A small protein surface that mixes charged and nonpolar groups poses a double problem: a partner must fit its shape and compensate for the water stripped from its polar atoms. Here that surface belonged to a lipoyl-binding domain-containing protein from a Bacillota bacterium, and the partner was an antibody Fv. All structures were modelled, so every binding effect is a prediction rather than a measurement.

Target sequence: MKIKPRFVELKVPLLTGDETLMTVGEWLVTVGDPVEIDQDLVELIFDDETFRLPSPLDGVLVAIETETGLMVEPGQVLAILEMY

Starting Fv: VH: EVKLHQSGAELVNPGASVKISCKAPGYSSTYFIMEWVKQRPGHGLEWIGEIDSSDGETNYNEKFKDKATFTADTSSNTAYMQLSSLTSDDSAVYYCAKNRMTYWGQGTTVTVSS VL: DIELTQSPSSMYASLGERVTITCKASQDIDNYLNWFQQKPGKSPKTLIYHANKLMDGVPSRFSGSGSGQDYSLIISSLEFEDMGIYYCLQNDYMPMTFGGGTKLELK

This is the structural model for those sequences.
Amino acid sequence: MKIKPRFVELKVPLLTGDETLMTVGEWLVTVGDPVEIDQDLVELIFDDETFRLPSPLDGVLVAIETETGLMVEPGQVLAILEMY
Amino acid sequence: EVKLHQSGAELVNPGASVKISCKAPGYSSTYFIMEWVKQRPGHGLEWIGEIDSSDGETNYNEKFKDKATFTADTSSNTAYMQLSSLTSDDSAVYYCAKNRMTYWGQGTTVTVSS
Amino acid sequence: DIELTQSPSSMYASLGERVTITCKASQDIDNYLNWFQQKPGKSPKTLIYHANKLMDGVPSRFSGSGSGQDYSLIISSLEFEDMGIYYCLQNDYMPMTFGGGTKLELK
């Protein structure tokens, strides 16, 4: 039986236990790019500080769900990754 | 370096059950697909099956469907494999491996007494 | 089930030698092939995933090549610490399956 593709949501992390809004900064990869576990994919801006959010897996960036400049909250989907 | 930590060695009686745990690092994403692998001299390596932490979906190698049961606890980043109705053929080293077998645990030796 | 045939089953090689280990699948597995190393009494260590992608921390002397049914692990210049058993595994079809291994020993 052929192994089905596994799609994983890249989500805004909960940084402090509080619900805090962040802004999506620069995307460091483009849809269709291969990604590796721990590779930085996107910047999140909080209180004038920038955090780089790493990939949870080895695979491919399939879609960007939240573009640069938008405000986001913890748990919000930023992108869709395919594991491989 | 991503390292998975497995529970310790087990010495058990025939007919008993054992539950092996496999914990992923706490600083990683809580999402994982955990694969389970059996290794014995003379039998090579055998894929037992897998569990997807996002929805609890399992896939078992037909050879092990009546032997192994997988569960996962996403709050602790831990996957479990229970082996039931143990016989001497179940004596082996068991590995967990994350995400289509790219990251491996240290192994758990199960010895079924004769 | 997909059968993976590794060649050779064992070999001797000298330090600095180029080593090639092959893995042939019984059908096309579309680069869903990993290589891992296992030393006696130790857990497996993945070297290559998706046929040709090098794991972080693995020396650049290791590389993978191939496609379809035919895959190779290459060590460009053998080092003392490279002794051990090398396995391929495929993750394109369930059940996932393993090659029989290649034992690499120093001459």
């Amino acid at each position: 039986m052929k192994i089905k593709p596994r799609f994983v949501e890249l989500k805004v992390p909960l940084l402090t236990g509080d619900e805090t809004l962040m802004t999506v900064g620069e995307w460091l990869v483009t849809v269709g790019d291969p990604v590796e576990i721990d590779q930085d994919l996107v910047e999140l801006i909080f209180d004038d500080e920038t955090f780089r959010l790493p990939s949870p897996l080895d695979g491919v960036l399939v879609a960007i769900e939240t573009e640069t400049g938008l405000m986001v909250e913890p748990g919000q989907v930023l992108a869709i990754l395919e594991m491989y | 370096e991503v390292k998975l930590h497995q529970s310790g060695a087990e010495l058990v009686n025939p007919g008993a059950s054992v539950k092996i745990s496999c914990k992923a690092p706490g600083y990683s994403s809580t999402y994982f697909i955990m694969e389970w692998v059996k290794q014995r001299p003379g039998h090579g390596l055998e894929w037992i099956g897998e569990i997807d932490s996002s929805d609890g979906e399992t896939n078992y190698n037909e050879k092990f469907k009546d032997k192994a049961t997988f569960t996962a606890d996403t709050s602790s980043n831990t996957a479990y494999m229970q082996l039931s109705s143990l016989t001497s053929d179940d004596s082996a080293v068991y590995y967990c491996a994350k995400n289509r077998m790219t990251y491996w645990g240290q192994g758990t030796t199960v010895t079924v007494s004769s | 089930d997909i059968e993976l045939t590794q060649s050779p089953s064992s070999m001797y090689a000298s330090l600095g030698e180029r080593v090639t280990i092959t893995c042939k699948a019984s059908q096309d597995i579309d680069n869903y092939l990993n290589w891992f190393q296992q030393k006696p009494g130790k857990s497996p260590k993945t070297l290559i995933y998706h046929a040709n992608k090098l794991m972080d921390g693995v020396p650049s002397r290791f590389s993978g090549s191939g496609s379809g049914q035919d895959y190779s692990l290459i060590i460009s210049s053998l080092e003392f610490e490279d002794m051990g058993i090398y396995y391929c595994l495929q993750n394109d079809y369930m059940p996932m399956t393993f090659g029989g291994g290649t034992k690499l020993e120093l001459k």

Binder residues are marked HC (heavy chain) or LC (light chain) and numbered sequentially along each chain, without an antibody numbering scheme; unmarked residues belong to the target. Each variant was compared with the parent sequence, the best design up to that point.

Once LC Y49W was introduced, the Fv became a far tighter predicted binder. The starting design had no reliable placement on the target, whereas this variant could be placed. The new framework tryptophan made no lasting target contact, so any influence was presumably indirect. The swap entered the parent sequence.

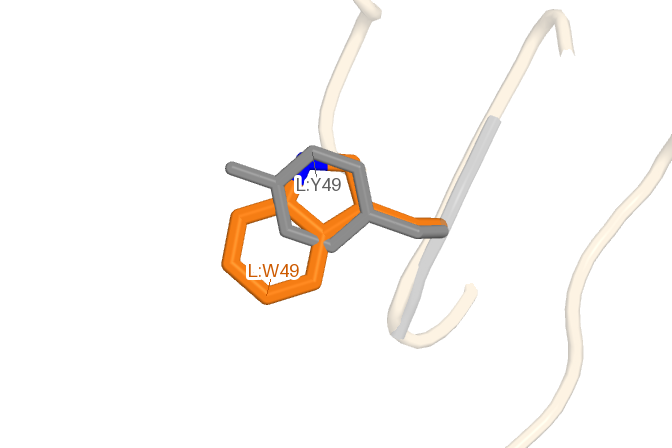
LC Y49W, with the old binder laid onto the new pose, the old side chain gray and the new orange; target residues, blue in other close-ups, are too distant to appear. The close-ups each come from a single predicted structure, whose polar contacts are dashed; only those that persist from model to model count as bonds in the text.

According to the structural model, HC Y27R/Y31M/R100V greatly decreased binding. In the parent sequence, HC Y27 had touched D38 and made a backbone hydrogen bond there, HC Y31 had lain against V8 and P56, and HC R100 had met Y84. The variant had no dependable pose, and the loss could not be assigned to one swap.

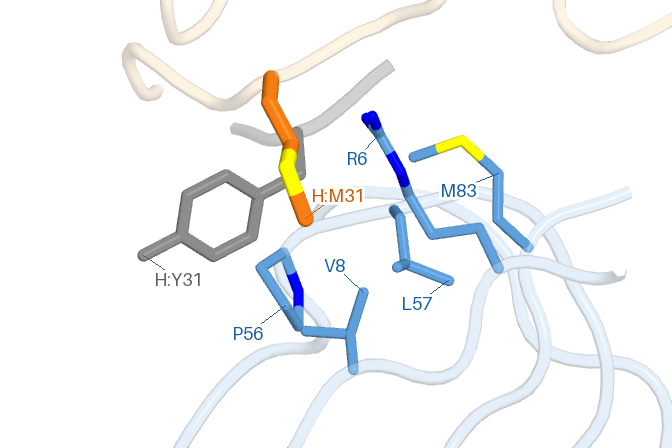
HC Y31M beside target R6, V8, P56, L57 and M83.

For LC M94F, the predicted binding was much weakened relative to the parent sequence. The methionine had rested on I3 while its backbone hydrogen-bonded to that of M1. Phenylalanine is bulkier and more rigid, but with no credible complex to inspect, the contacts left the loss unexplained.

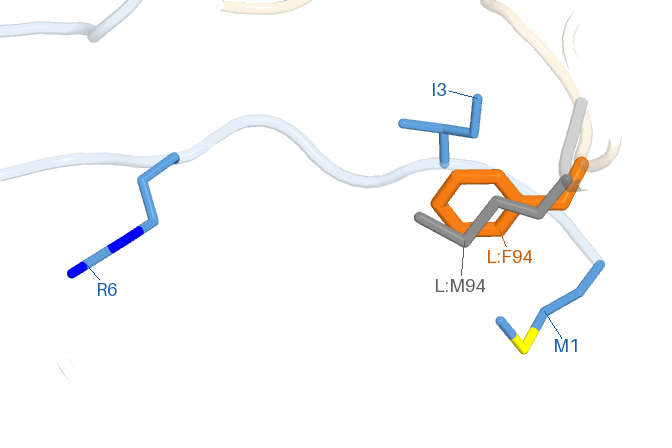
LC M94F with target M1, I3 and R6.

Modelled with the target, the variant carrying HC N99F/R100V and LC N91V seemed a much weaker binder. HC N99 had hydrogen-bonded to D58 and joined HC R100 against Y84, while LC N91 had grazed I3. No clear pose remained. Making three polar side chains nonpolar may have left polar target groups without partners.

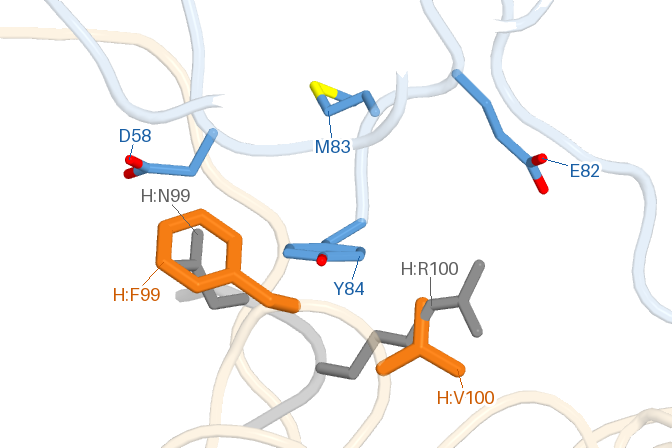
HC N99F/R100V near target D58, E82, M83 and Y84.

Relative to the parent sequence, HC D52W with LC N91K/Y93E made the computed interaction far weaker. HC D52 had formed a salt bridge with R6, LC Y93 had covered M1 and K2, and LC N91 had lain near I3. The Fv could no longer be placed reliably, and simultaneous changes in size and charge obscured the cause.

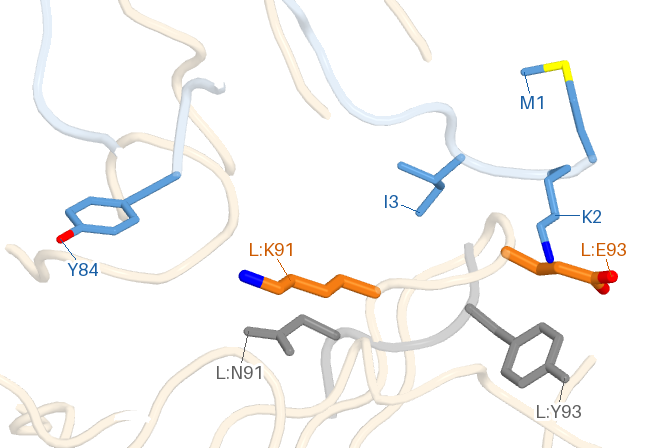
LC N91K/Y93E with target M1, K2, I3 and Y84.

The variant combining HC Y27R/N99K and LC M94F was predicted to enhance affinity. HC R27 stayed against D38, without the earlier backbone hydrogen bond. HC K99 lay along D58 and Y84, losing the asparagine's hydrogen bond but perhaps benefiting from the nearby negative charge. LC F94 kept the backbone bond to M1 and the contact with I3, and added packing against M1. Since LC M94F alone had been strongly unfavorable, its effect evidently depended on context. All three swaps were carried forward.

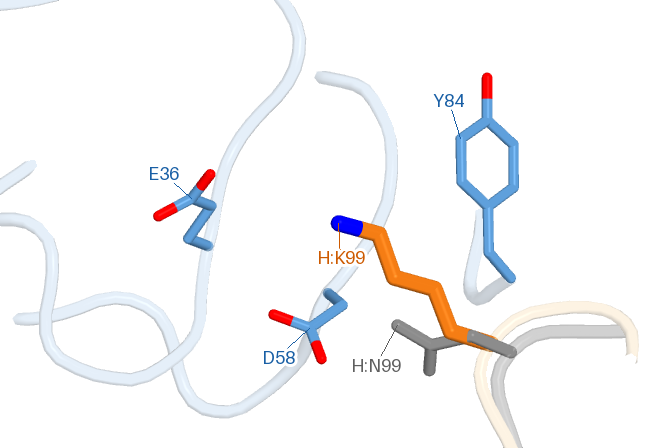
HC N99K beside target E36, D58 and Y84.

With HC K99H/R100Y and LC Y93L introduced, the Fv became a far weaker predicted binder. HC K99 had lain against D58 and Y84, HC R100 now had a salt bridge to E82 in the parent sequence, and LC Y93 had covered M1 and K2. The variant lacked a convincing pose, possibly because two positive charges had been removed beside acidic residues.

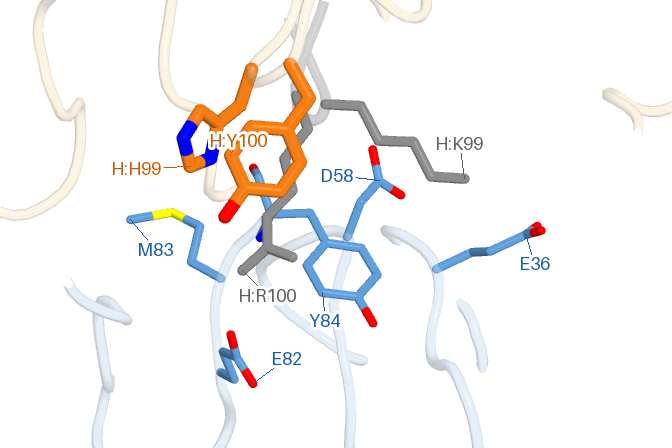
HC K99H/R100Y laid onto the earlier design's pose, with target E36, D58, E82, M83 and Y84.

In the model, HC Y31P/I33F with LC D92G sharply decreased binding. HC Y31 and LC D92 had made backbone hydrogen bonds with P56 and I3, respectively; LC D92 had also paired with K2, and HC I33 had fitted against R6 and M83. No settled pose emerged. Proline constrains a backbone and glycine loosens it, so either may have disturbed this pairing.

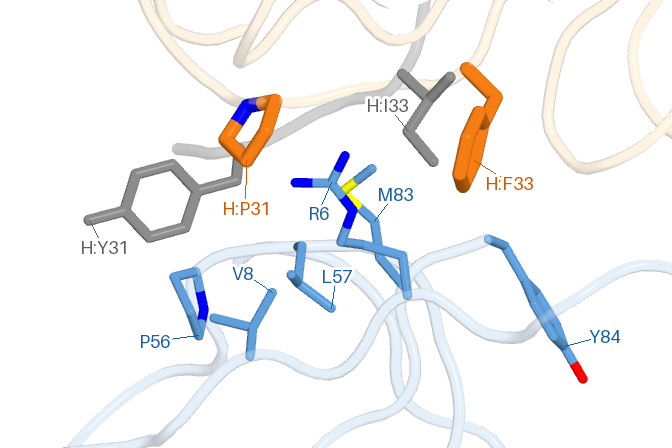
HC Y31P/I33F among target R6, V8, P56, L57, M83 and Y84.

For HC T30L/I33T with LC N91D, the prediction was greatly weakened binding. HC T30 had nestled against I37 and P56, HC I33 against R6 and M83, and LC N91 had only brushed I3. The variant's placement was uncertain. Altered shapes at two packing positions offered a plausible but unproven cause.

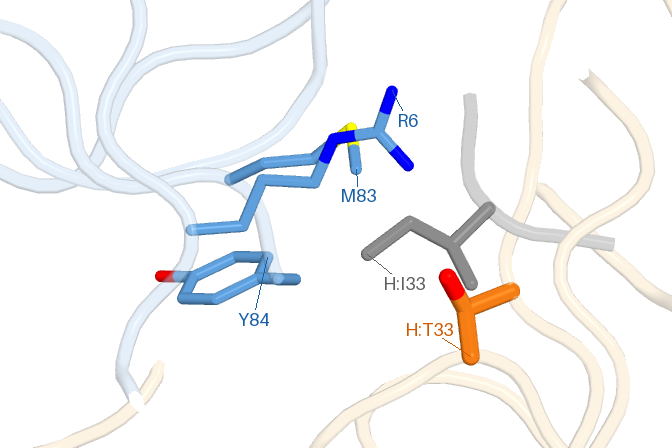
HC I33T with target R6, M83 and Y84.

Modelled in complex, the variant bearing HC S29G/Y31D and LC Y93R appeared a far weaker binder. The pose shifted: HC D31 met M83 instead of V8 and P56, losing the backbone bond, and HC G29 gave up a faint contact with P56. LC R93 still covered M1 and K2. New contacts from HC T102 to Y84 and from LC W49 to P34 and V60 apparently did not compensate, as HC T30 also left P56 and HC K99 left D58.

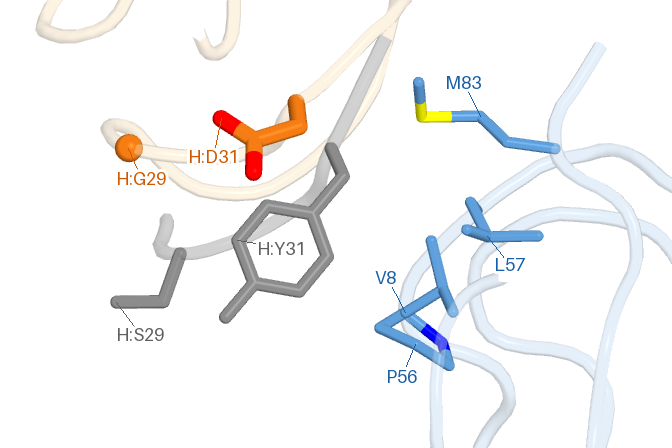
HC S29G/Y31D near target V8, P56, L57 and M83.

Compared with the parent sequence, HC Y31F/E57Q with LC Y93L made the predicted interaction much weaker. The Fv moved, bringing HC F31 to P13, L53 and P54, and LC L93 to K4. HC E57 had formed a salt bridge with R6, whereas the glutamine merely skimmed K11. Even these fairly conservative swaps together failed to preserve the original fit.

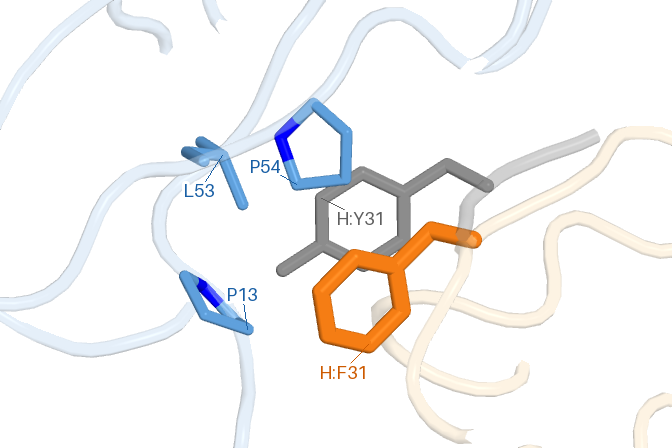
HC Y31F, with the old binder laid onto the new pose, beside target P13, L53 and P54.

The variant with HC Y31H/S54R and LC Y93F was predicted to lower affinity greatly. HC H31 retained the backbone bond to P56 but leaned on M83 instead of V8 and P56. HC R54 exchanged a glancing contact with M83 for one with P56, and LC F93 stayed on M1 and K2. This suggested that the tyrosine's packing at HC 31 mattered beyond its backbone bond, although no swap was isolated.

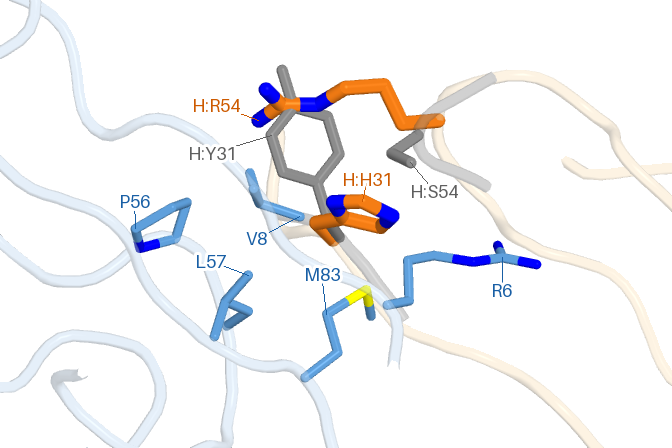
HC Y31H/S54R with target R6, V8, P56, L57 and M83.

Once HC T30P was introduced, the modelled Fv became a weaker binder. The threonine's contacts with I37 and P56 disappeared, and neighboring HC Y31 lost its backbone bond to P56. HC S29 gained a hydrogen bond to the P56 backbone and HC Y31 reached L57 and M83, apparently an inadequate exchange. Proline had probably reshaped the loop.

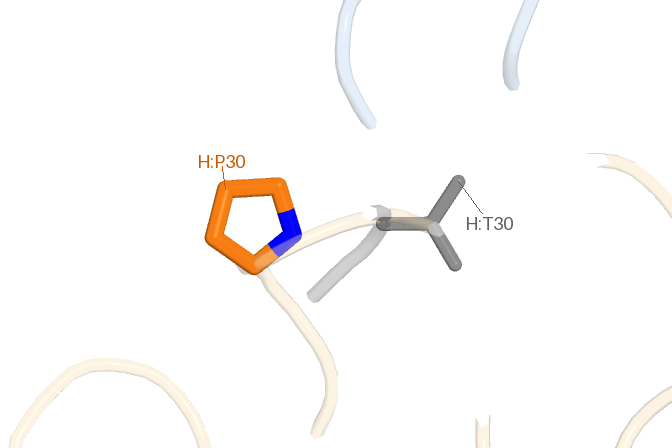
HC T30P, with the old binder laid onto the new pose and no target residue near enough to draw.

According to the model, HC R27N/N59I/R100V decreased binding. HC N27 only brushed D38, and HC I59 traded a marginal contact with M1 for one with R6. HC V100 still met Y84 but could not form the salt bridge to E82. Losing positive charge beside two acidic residues was a reasonable explanation.

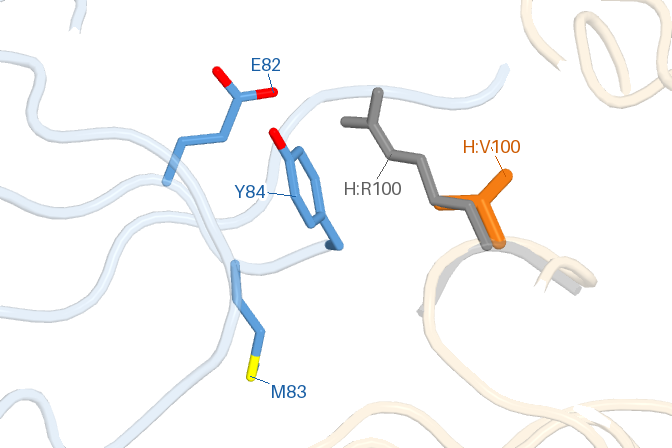
HC R100V beside target E82, M83 and Y84.

For HC I33E, computed binding fell far below that of the parent sequence. The isoleucine had packed against R6 and M83, and the glutamate variant found no trustworthy pose. Despite the nearby arginine, this position seemed to need a nonpolar side chain of suitable size, consistent with the earlier variants containing phenylalanine or threonine here.

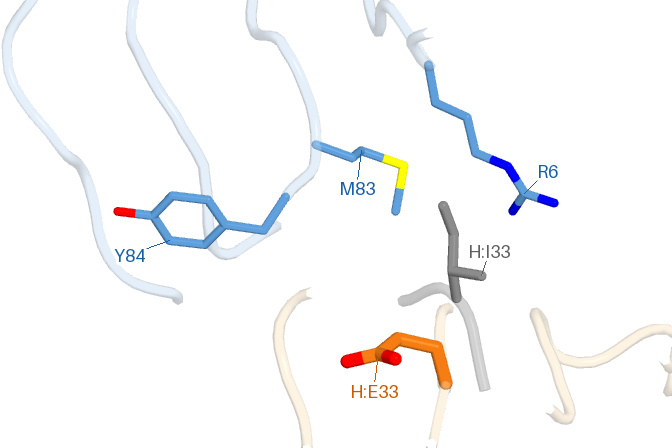
HC I33E with target R6, M83 and Y84.

The HC S29T/D52N/K98F variant, modelled with the target, seemed a stronger binder. HC T29 grazed P56, as the serine had. HC N52 gave up the salt bridge to R6 and settled against M83, while HC F98 replaced a salt bridge to D58 with light contacts to I37 and D58. The contacts did not readily explain the gain, though burying fewer charges may have cost less in desolvation. All three swaps joined the parent sequence.

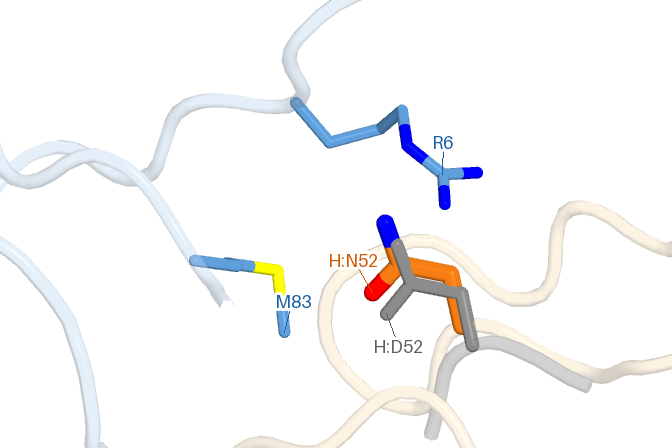
HC D52N near target R6 and M83.

Relative to that parent sequence, HC G26S/S28G with LC D92S made the predicted interaction weaker. HC S26 gained a hydrogen bond to D38, but HC R27 lost its packing and the backbone bond it had regained there. HC G28 lost faint contacts with D38 and P54. LC S92 kept the backbone bond to I3 but not the salt bridge to K2. The losses apparently outweighed the new bond.

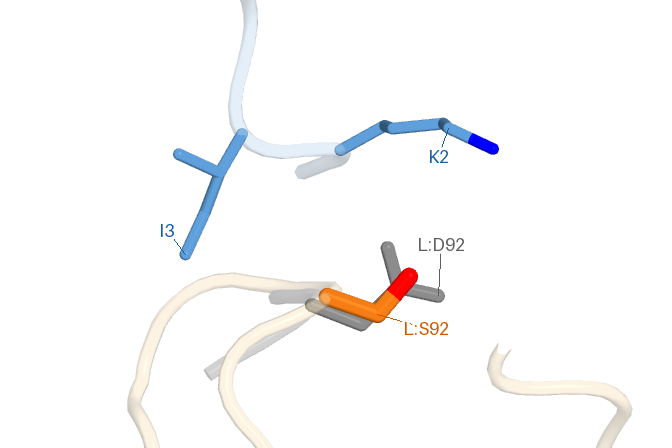
LC D92S beside target K2 and I3.

The best design overall therefore carried HC Y27R/S29T/D52N/K98F/N99K and LC Y49W/M94F. It had a confidently modelled interface and was predicted to bind far better than the starting Fv.

Final Fv: VH: EVKLHQSGAELVNPGASVKISCKAPGRSTTYFIMEWVKQRPGHGLEWIGEINSSDGETNYNEKFKDKATFTADTSSNTAYMQLSSLTSDDSAVYYCAFKRMTYWGQGTTVTVSS VL: DIELTQSPSSMYASLGERVTITCKASQDIDNYLNWFQQKPGKSPKTLIWHANKLMDGVPSRFSGSGSGQDYSLIISSLEFEDMGIYYCLQNDYFPMTFGGGTKLELK

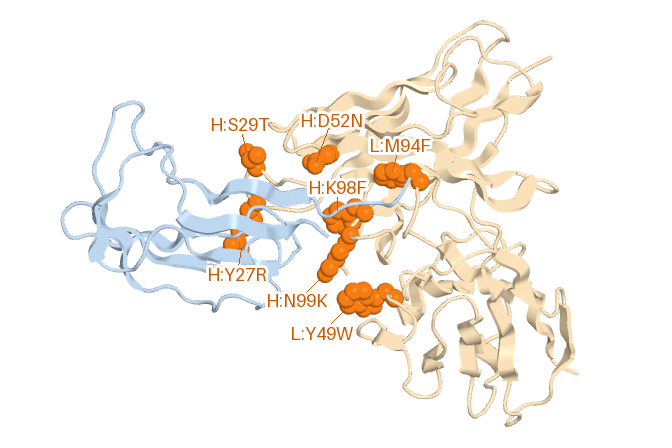
The whole final complex, with the target pale blue, the binder pale orange and side chains that differ from the start as orange spheres.

The predictions favored close packing supported by backbone hydrogen bonds. In the first heavy-chain loop, this meant a small threonine at HC 30 against I37 and P56, a tyrosine at HC 31 against V8 and P56, and an aliphatic HC I33 against R6 and M83. The light chain held the target's N-terminus through aromatic LC Y93 and LC F94, nonpolar LC M96, and backbone bonds from LC F94 to M1 and LC D92 to I3.

Complementary charges completed the favored interface: basic HC R27, HC K99 and HC R100 faced D38, D58 and E82, the latter two also resting on Y84, while acidic HC E50 and LC D92 paired with R6 and K2. Not every salt bridge was needed, since neutral HC N52, against M83, and HC F98 were accommodated. The models argued most directly against proline at HC 30 and glutamate at HC 33. Replacing HC Y31, HC R100, LC D92 or LC Y93 also consistently lowered predicted binding, though always in company with other swaps.